Scientist: The target is dTDP-4-dehydrorhamnose 3,5-epimerase from Gammaproteobacteria: MSSEKIIDNEKGNIRHIVKASSTAFTTFGEAYFTEINFNERKGWKKHLKMTLNLITCYGEVLFYFVHPQSGEIFKIMISSKNNIRLTVRPGIWFCFEGVGISSNLVLNIASIAHDPSESENRPLDFYFGEQE

The starting antibody Fv is: VH: QVQLVQSGAEVKKPGASVKVSCKAFGYTFTSSRIHWVRQAPGQGLEWVGWIQPRTGNTKYAQKFQGRVTMTRDTSISTAYMELSRLRSDDTAVYYCARIVTYYRSAQGGVWGQGTMVTVSS VL: DIQMTQSPSSVSASVGDRVTIACRASQDIYLFLNWYQQRPGKAPQLLIYATSRLQSGVPSRFSGSGSGTDFTLTINSLQPEDFATYYCQQTLSNPLTFGGGTKLEIK

In silico complex, binder last:
Amino acid sequence: MSSEKIIDNEKGNIRHIVKASSTAFTTFGEAYFTEINFNERKGWKKHLKMTLNLITCYGEVLFYFVHPQSGEIFKIMISSKNNIRLTVRPGIWFCFEGVGISSNLVLNIASIAHDPSESENRPLDFYFGEQE
Amino acid sequence: QVQLVQSGAEVKKPGASVKVSCKAFGYTFTSSRIHWVRQAPGQGLEWVGWIQPRTGNTKYAQKFQGRVTMTRDTSISTAYMELSRLRSDDTAVYYCARIVTYYRSAQGGVWGQGTMVTVSS
Amino acid sequence: DIQMTQSPSSVSASVGDRVTIACRASQDIYLFLNWYQQRPGKAPQLLIYATSRLQSGVPSRFSGSGSGTDFTLTINSLQPEDFATYYCQQTLSNPLTFGGGTKLEIK
Repeated sequence: MSSEKIIDNEKGNIRHIVKASSTAFTTFGEAYFTEINFNERKGWKKHLKMTLNLITCYGEVLFYFVHPQSGEIFKIMISSKNNIRLTVRPGIWFCFEGVGISSNLVLNIASIAHDPSESENRPLDFYFGEQE
Repeated sequence: QVQLVQSGAEVKKPGASVKVSCKAFGYTFTSSRIHWVRQAPGQGLEWVGWIQPRTGNTKYAQKFQGRVTMTRDTSISTAYMELSRLRSDDTAVYYCARIVTYYRSAQGGVWGQGTMVTVSS
Repeated sequence: DIQMTQSPSSVSASVGDRVTIACRASQDIYLFLNWYQQRPGKAPQLLIYATSRLQSGVPSRFSGSGSGTDFTLTINSLQPEDFATYYCQQTLSNPLTFGGGTKLEIK
């Protein structure tokens, strides 16, 4: 997780996300938006090769990560106001949930293009049942 | 109908151990962690740790690491907390609880009635 | 560890009054903040989770607000049964730490 620069401007602020020189950057494969409605969850997902650099463009999104050894779920809220970039390394199970009442939009700047052969999915209750 | 029922009060001498039980009613015992929280007389609340009944996984507050053991028996929907090498400052009411730690909760929170553990010489 | 600070430590009020209780976290806990009510000799009971979401069966005169590090429990139109001690608790990360409590007394 990294706090990125916001540059004030009278016509609208500039929000920095990631640079090629950033330690979190490996390669560029694709960039895409994903939406998540209020009170909806997407996941669980694991990528075996992709490094994700995630930012919340609009709204508030709660990200959940599963510790690979203990199964403990870590929670991180990324909002459009704090401009935090979240880096997810290969092999980490994660999901995310829309907390903003209006729209919630996430940008992923991915190290590889979409490849279904390198990703895995699990039902939401796989990990949340253990944490309730 | 959801309920956590704990074992009765205990009086122990310093250096002994105590094991408190917590039986769950009215929900699927394995669906939620059981937290343990204590309250010394006239004091606030202090988190001891949790156990996940499905897996047996535990997490303890650092100050109790090495002295506390949390276990469960899923066949009787019961969680246990054992605290060893008791000191007089371990005198407290010990609660088991289901604590809401997510942004939303289908099951809600519930607390046991508490178990007074008195450590005196 | 995340420290939780409640203020005031006690408050005197009358039936029908509006009371606010403050809770401050030593670091950003987003919305992961619970409020509990504890009557003398009884276990704590959950009032509010995730800052503002009422536990089932809790009267609507209780409300919670805040985010980040600063949080408030509000009780509108106090009833005789509301005289108790109130605790906040952060639920973001272990150890799950509590505020020191606020005793609400009848005036």

Where do they meet?

Colleague: Numbering each chain sequentially, the light chain covers the target strand from Glu72 to Met77. Heavy-chain CDR-H3 reaches target Arg41, Lys75 and the tail ending at Glu132. All structures and binding effects here are computed predictions, not laboratory measurements.

Scientist: Might the light-chain L31F variant be expected to bind more poorly than the start?

Colleague: No; binding should be similar, so the start remains the incumbent. In CDR-L1, leucine touches target Met77, and phenylalanine adds Leu62 and Val99. However, heavy-chain Tyr103 loses its own contact with Val99, so gains and losses may cancel.

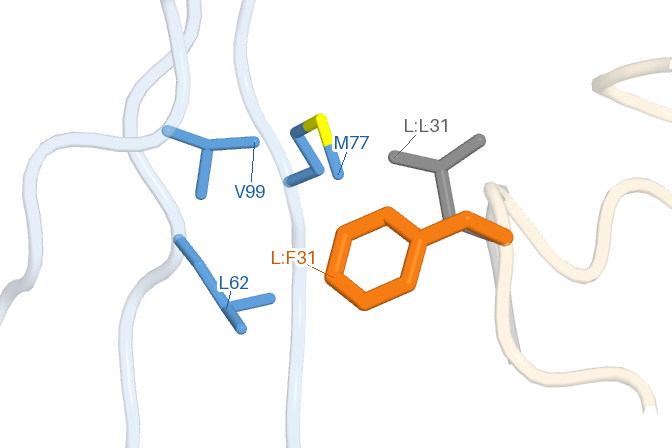
Light-chain L31F beside target Leu62, Met77 and Val99, with the old side chain gray, the new orange and the target blue. Each close-up shows one of several predicted models, with close polar atoms joined by dashes; a bond that most other predictions lack is treated as absent in the text.

Scientist: Does heavy-chain Q52F+T55R help or hurt?

Colleague: It helps greatly in the prediction and becomes the incumbent. Neither original CDR-H2 residue holds a steady contact. Now Phe52 rests against target Gly129, while Arg55 hydrogen-bonds to the target's Phe126 backbone and lies against Tyr127. Heavy-chain Arg33 also gains hydrogen bonds to the tail. Gripping that tail probably explains the gain, though this step cannot divide the credit.

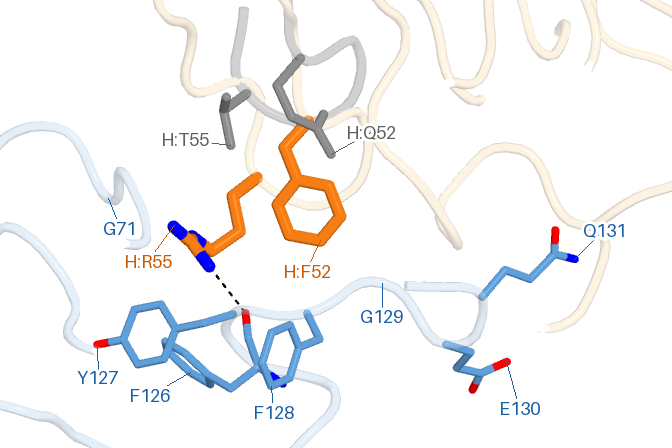
Heavy-chain Q52F+T55R beside target Phe126, Tyr127 and Gly129.

Scientist: Is heavy-chain T28V+S32T worse at binding than the incumbent?

Colleague: Yes, it is predicted to be far worse. In the incumbent's CDR-H1, Thr28 has no steady contact and Ser32 touches target Glu132. The variant cannot be placed reliably, so crowding by threonine's extra methyl is only a guess.

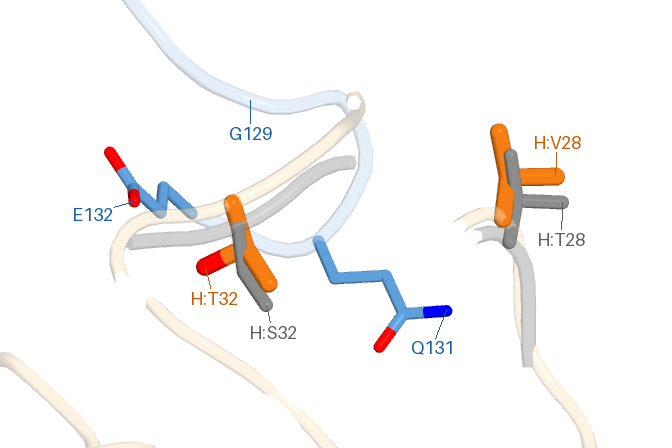
Heavy-chain T28V+S32T overlaid on the incumbent's pose, near target Gln131 and Glu132.

Scientist: Might heavy-chain S32R+R104W be expected to bind more poorly?

Colleague: Yes, much poorer binding is expected. Bulky replacements displace the serine beside target Glu132 and the CDR-H3 arginine against target Arg41. No trustworthy arrangement emerges, and either change could be responsible.

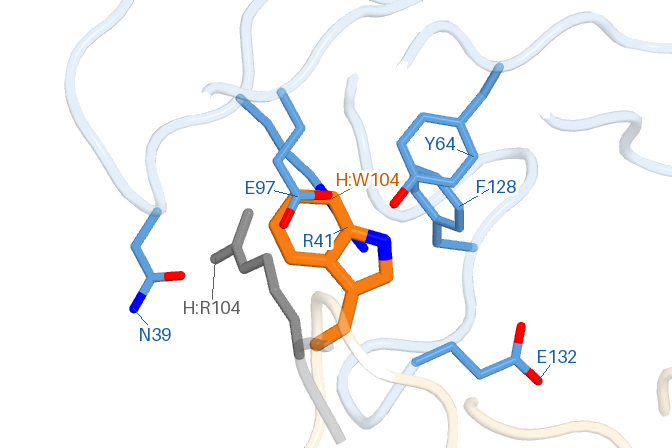
Heavy-chain R104W overlaid on the incumbent's pose, near target Asn39, Arg41 and Glu97.

Scientist: Does heavy-chain Y102E help or hurt?

Colleague: It hurts predicted binding. This CDR-H3 tyrosine nestles against target Lys75, Phe128 and Glu132. Glutamate trades that packing for a salt bridge to target Arg41, while heavy-chain Arg33 loses its bridge to Glu132. Extra negative charge may unsettle the acidic tail.

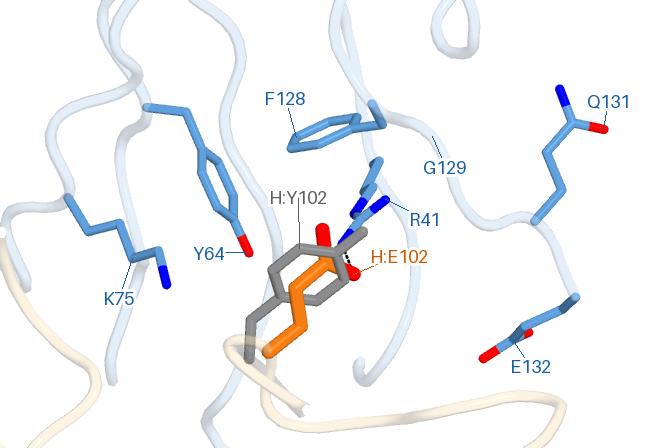
Heavy-chain Y102E among target Arg41, Lys75, Phe128 and Glu132.

Scientist: Is heavy-chain R33N+T101L worse than the incumbent?

Colleague: Yes, far worse as modelled, with no dependable pose. Arg33 holds the target's Tyr127 backbone and pairs with Glu132, while Thr101 bonds through its backbone to target Lys75. Asparagine lacks arginine's reach and charge, and leucine adds bulk, so either might disrupt the fit.

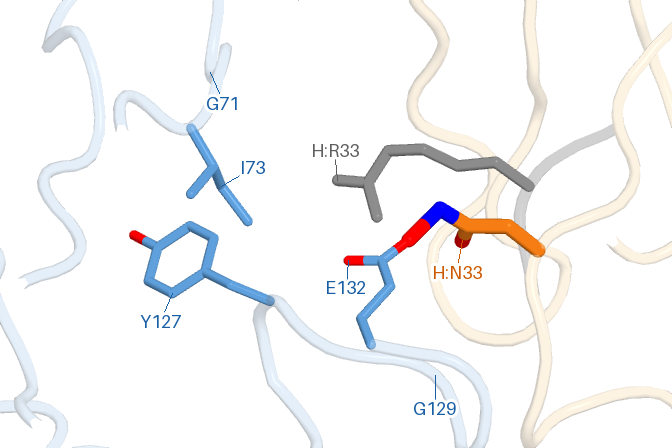
Heavy-chain R33N near target Tyr127, Gly129 and Glu132.

Scientist: Might light-chain T91Y be expected to weaken binding?

Colleague: Yes, it should be much weaker. Thr91 in CDR-L3 also bonds to target Lys75 through its backbone. Tyrosine could offer the same bond, so its ring may simply not fit, but the variant's placement is too uncertain to tell.

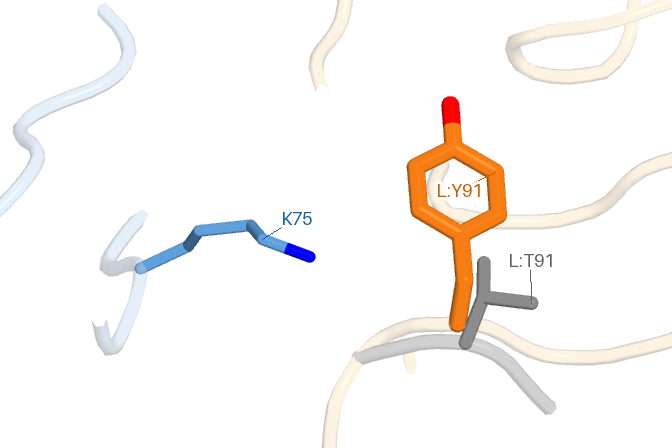
Light-chain T91Y beside target Lys75.

Scientist: Does heavy-chain Y102G help or hurt?

Colleague: It helps predicted binding and joins the incumbent. Tyrosine's packing gives way to a backbone-to-backbone hydrogen bond with target Gln131. Heavy-chain Ser31 gains a bond to target Glu130, and heavy-chain Phe52 reaches target Tyr127, though some other tail contacts disappear. Removing tyrosine may let the tail settle differently.

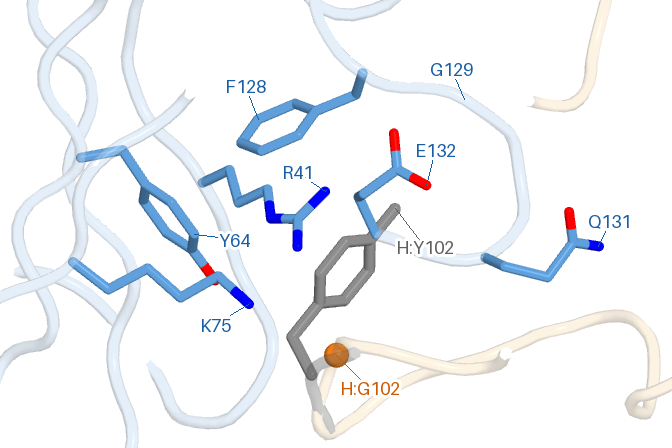
Heavy-chain Y102G near target Phe128, Gln131 and Glu132.

Scientist: Is heavy-chain F52N worse than this incumbent?

Colleague: Yes, computed binding is far worse. Phenylalanine lies against target Tyr127 and Gly129, whereas asparagine finds no lasting contact. Heavy-chain Arg33 also loses its bond to Tyr127, and heavy-chain Trp50 and Lys59 stop packing against target Glu72. This single change suggests that the ring anchors its neighbours too.

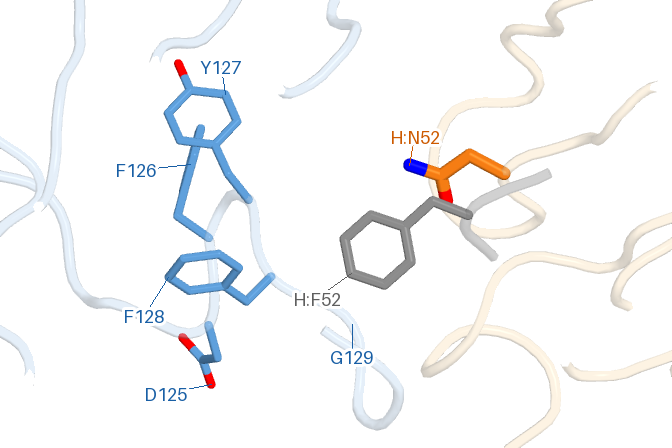
Heavy-chain F52N beside target Tyr127, Phe128 and Gly129.

Scientist: Might heavy-chain R33N+W50K be expected to bind more poorly?

Colleague: Yes, poorer binding is expected. Asn33 hydrogen-bonds to target Glu132 but lacks arginine's salt bridge and its bond to Tyr127. Lys50 gives up tryptophan's packing against target Glu72 and only grazes Glu132. Both losses could contribute.

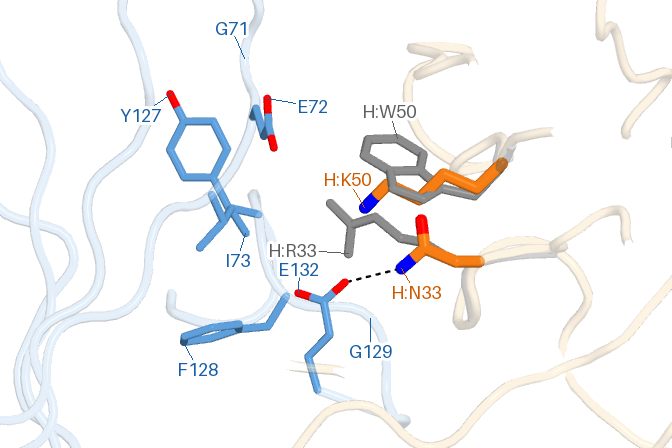
Heavy-chain R33N+W50K near target Glu72, Tyr127 and Glu132.

Scientist: Does heavy-chain T58D help or hurt?

Colleague: Neither, by prediction, so the incumbent stays. This CDR-H2 threonine just brushes target Ser70, and aspartate has no steady partner, so there seems little to lose.

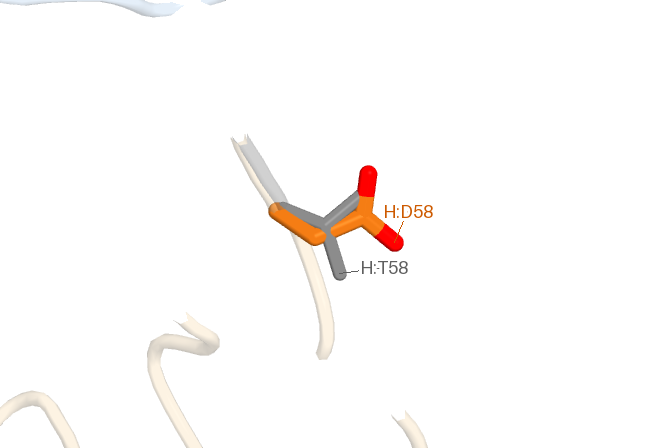
Heavy-chain T58D, with no target residue close enough to draw.

Scientist: Is heavy-chain S31N+R104N worse than the incumbent?

Colleague: No, they are predicted to be comparable, and neither change is kept. Asn31 preserves serine's bonds to target Glu130. Asn104 still bonds to target Asn39 but leaves Arg41, perhaps shedding charge repulsion along with useful packing.

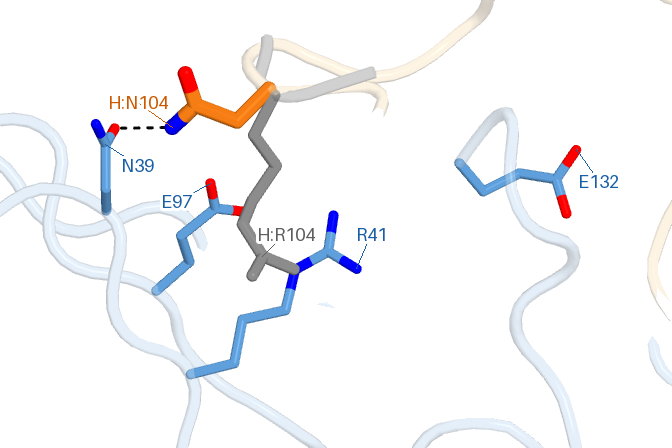
Heavy-chain R104N beside target Asn39 and Arg41.

Scientist: Might heavy-chain S32R+R104K be expected to bind less well?

Colleague: Yes, far weaker binding is expected, without a credible pose. The incumbent's Ser32 hydrogen-bonds to target Gln131, where arginine may be too large. Lysine keeps the charge at 104, and both S32R variants fare badly, which casts suspicion on S32R without isolating it.

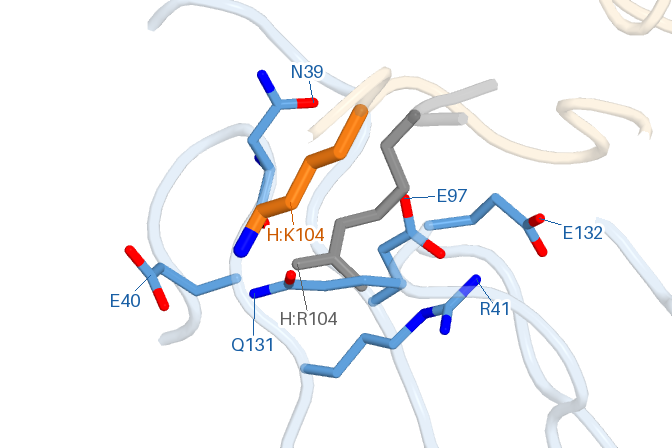
Heavy-chain R104K near target Asn39, Arg41 and Glu97.

Scientist: Does heavy-chain V100L help or hurt?

Colleague: Neither, as modelled. In CDR-H3, valine skims target Gln131. Leucine makes fuller contact, but a hydrocarbon may gain little against this polar residue.

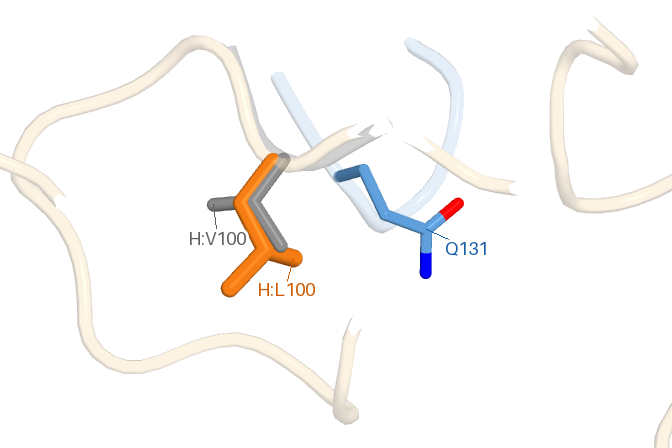
Heavy-chain V100L beside target Gln131.

Scientist: Is heavy-chain V100I worse than the incumbent?

Colleague: No, predicted binding is comparable. Isoleucine, like valine, hardly reaches target Gln131 despite its extra carbon. Valine stays.

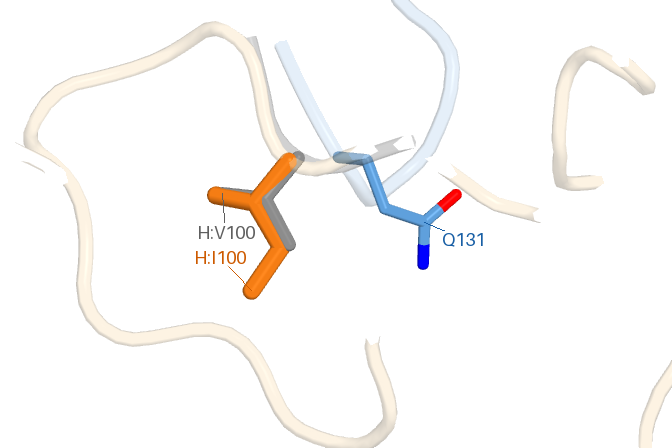
Heavy-chain V100I beside target Gln131.

Scientist: Might heavy-chain G102H be expected to bind more poorly?

Colleague: No; binding should be similar, and glycine stays. Histidine exchanges the backbone bond to target Gln131 for hydrogen bonds to Tyr64 and Glu97 and contact with Glu132. Small size alone therefore cannot explain this position, where different polar contacts apparently serve equally well.

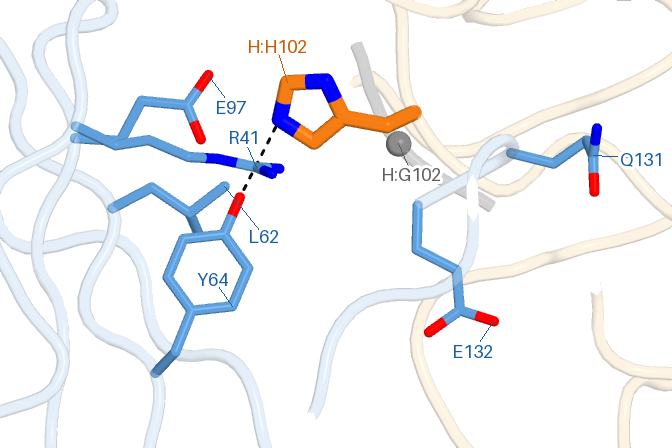
Heavy-chain G102H among target Tyr64, Glu97, Gln131 and Glu132.

Scientist: Which design ranks best overall?

Colleague: The one carrying heavy-chain Q52F+T55R+Y102G, with a confidently modelled interface and far better predicted binding than the start: VH: QVQLVQSGAEVKKPGASVKVSCKAFGYTFTSSRIHWVRQAPGQGLEWVGWIFPRRGNTKYAQKFQGRVTMTRDTSISTAYMELSRLRSDDTAVYYCARIVTGYRSAQGGVWGQGTMVTVSS VL: DIQMTQSPSSVSASVGDRVTIACRASQDIYLFLNWYQQRPGKAPQLLIYATSRLQSGVPSRFSGSGSGTDFTLTINSLQPEDFATYYCQQTLSNPLTFGGGTKLEIK

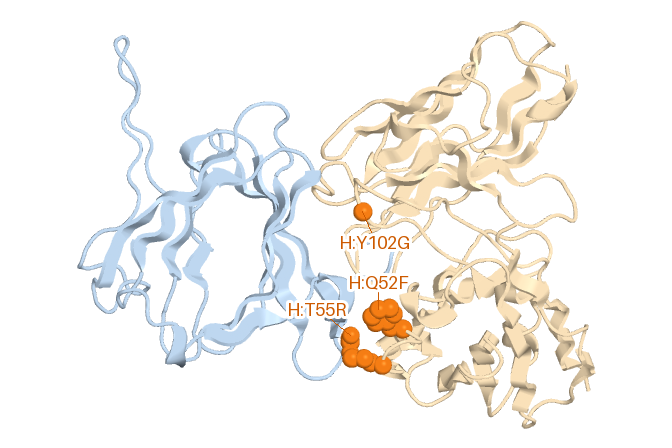
The final complex, with the target pale blue, the binder pale orange and side chains differing from the start as orange spheres.

Scientist: What does this target want from a binder?

Colleague: The predictions favor holding its tail and its strand together. On the heavy chain, that means an aromatic ring at 52 against target Tyr127 and Gly129, probably supported by Arg55 at the Phe126 backbone, a long positive side chain at 33 for Glu132, and a small polar one at 32 for Gln131. At heavy-chain 102, glycine or histidine is preferred.

Along the strand, heavy-chain Trp50 and Lys59 meet target Glu72, while the backbones of heavy-chain Thr101 and light-chain Thr91 hold target Lys75. Light-chain Tyr30 and Phe32 add aromatic packing.

Heavy-chain 31, 58, 100 and 104 and light-chain 31 accept some changes without predicted benefit. The predictions argue against heavy-chain Asn52 or Glu102 and light-chain Tyr91. Less certainly, because those changes come in pairs, they also discourage enlarging heavy-chain Ser32 or giving up Arg33.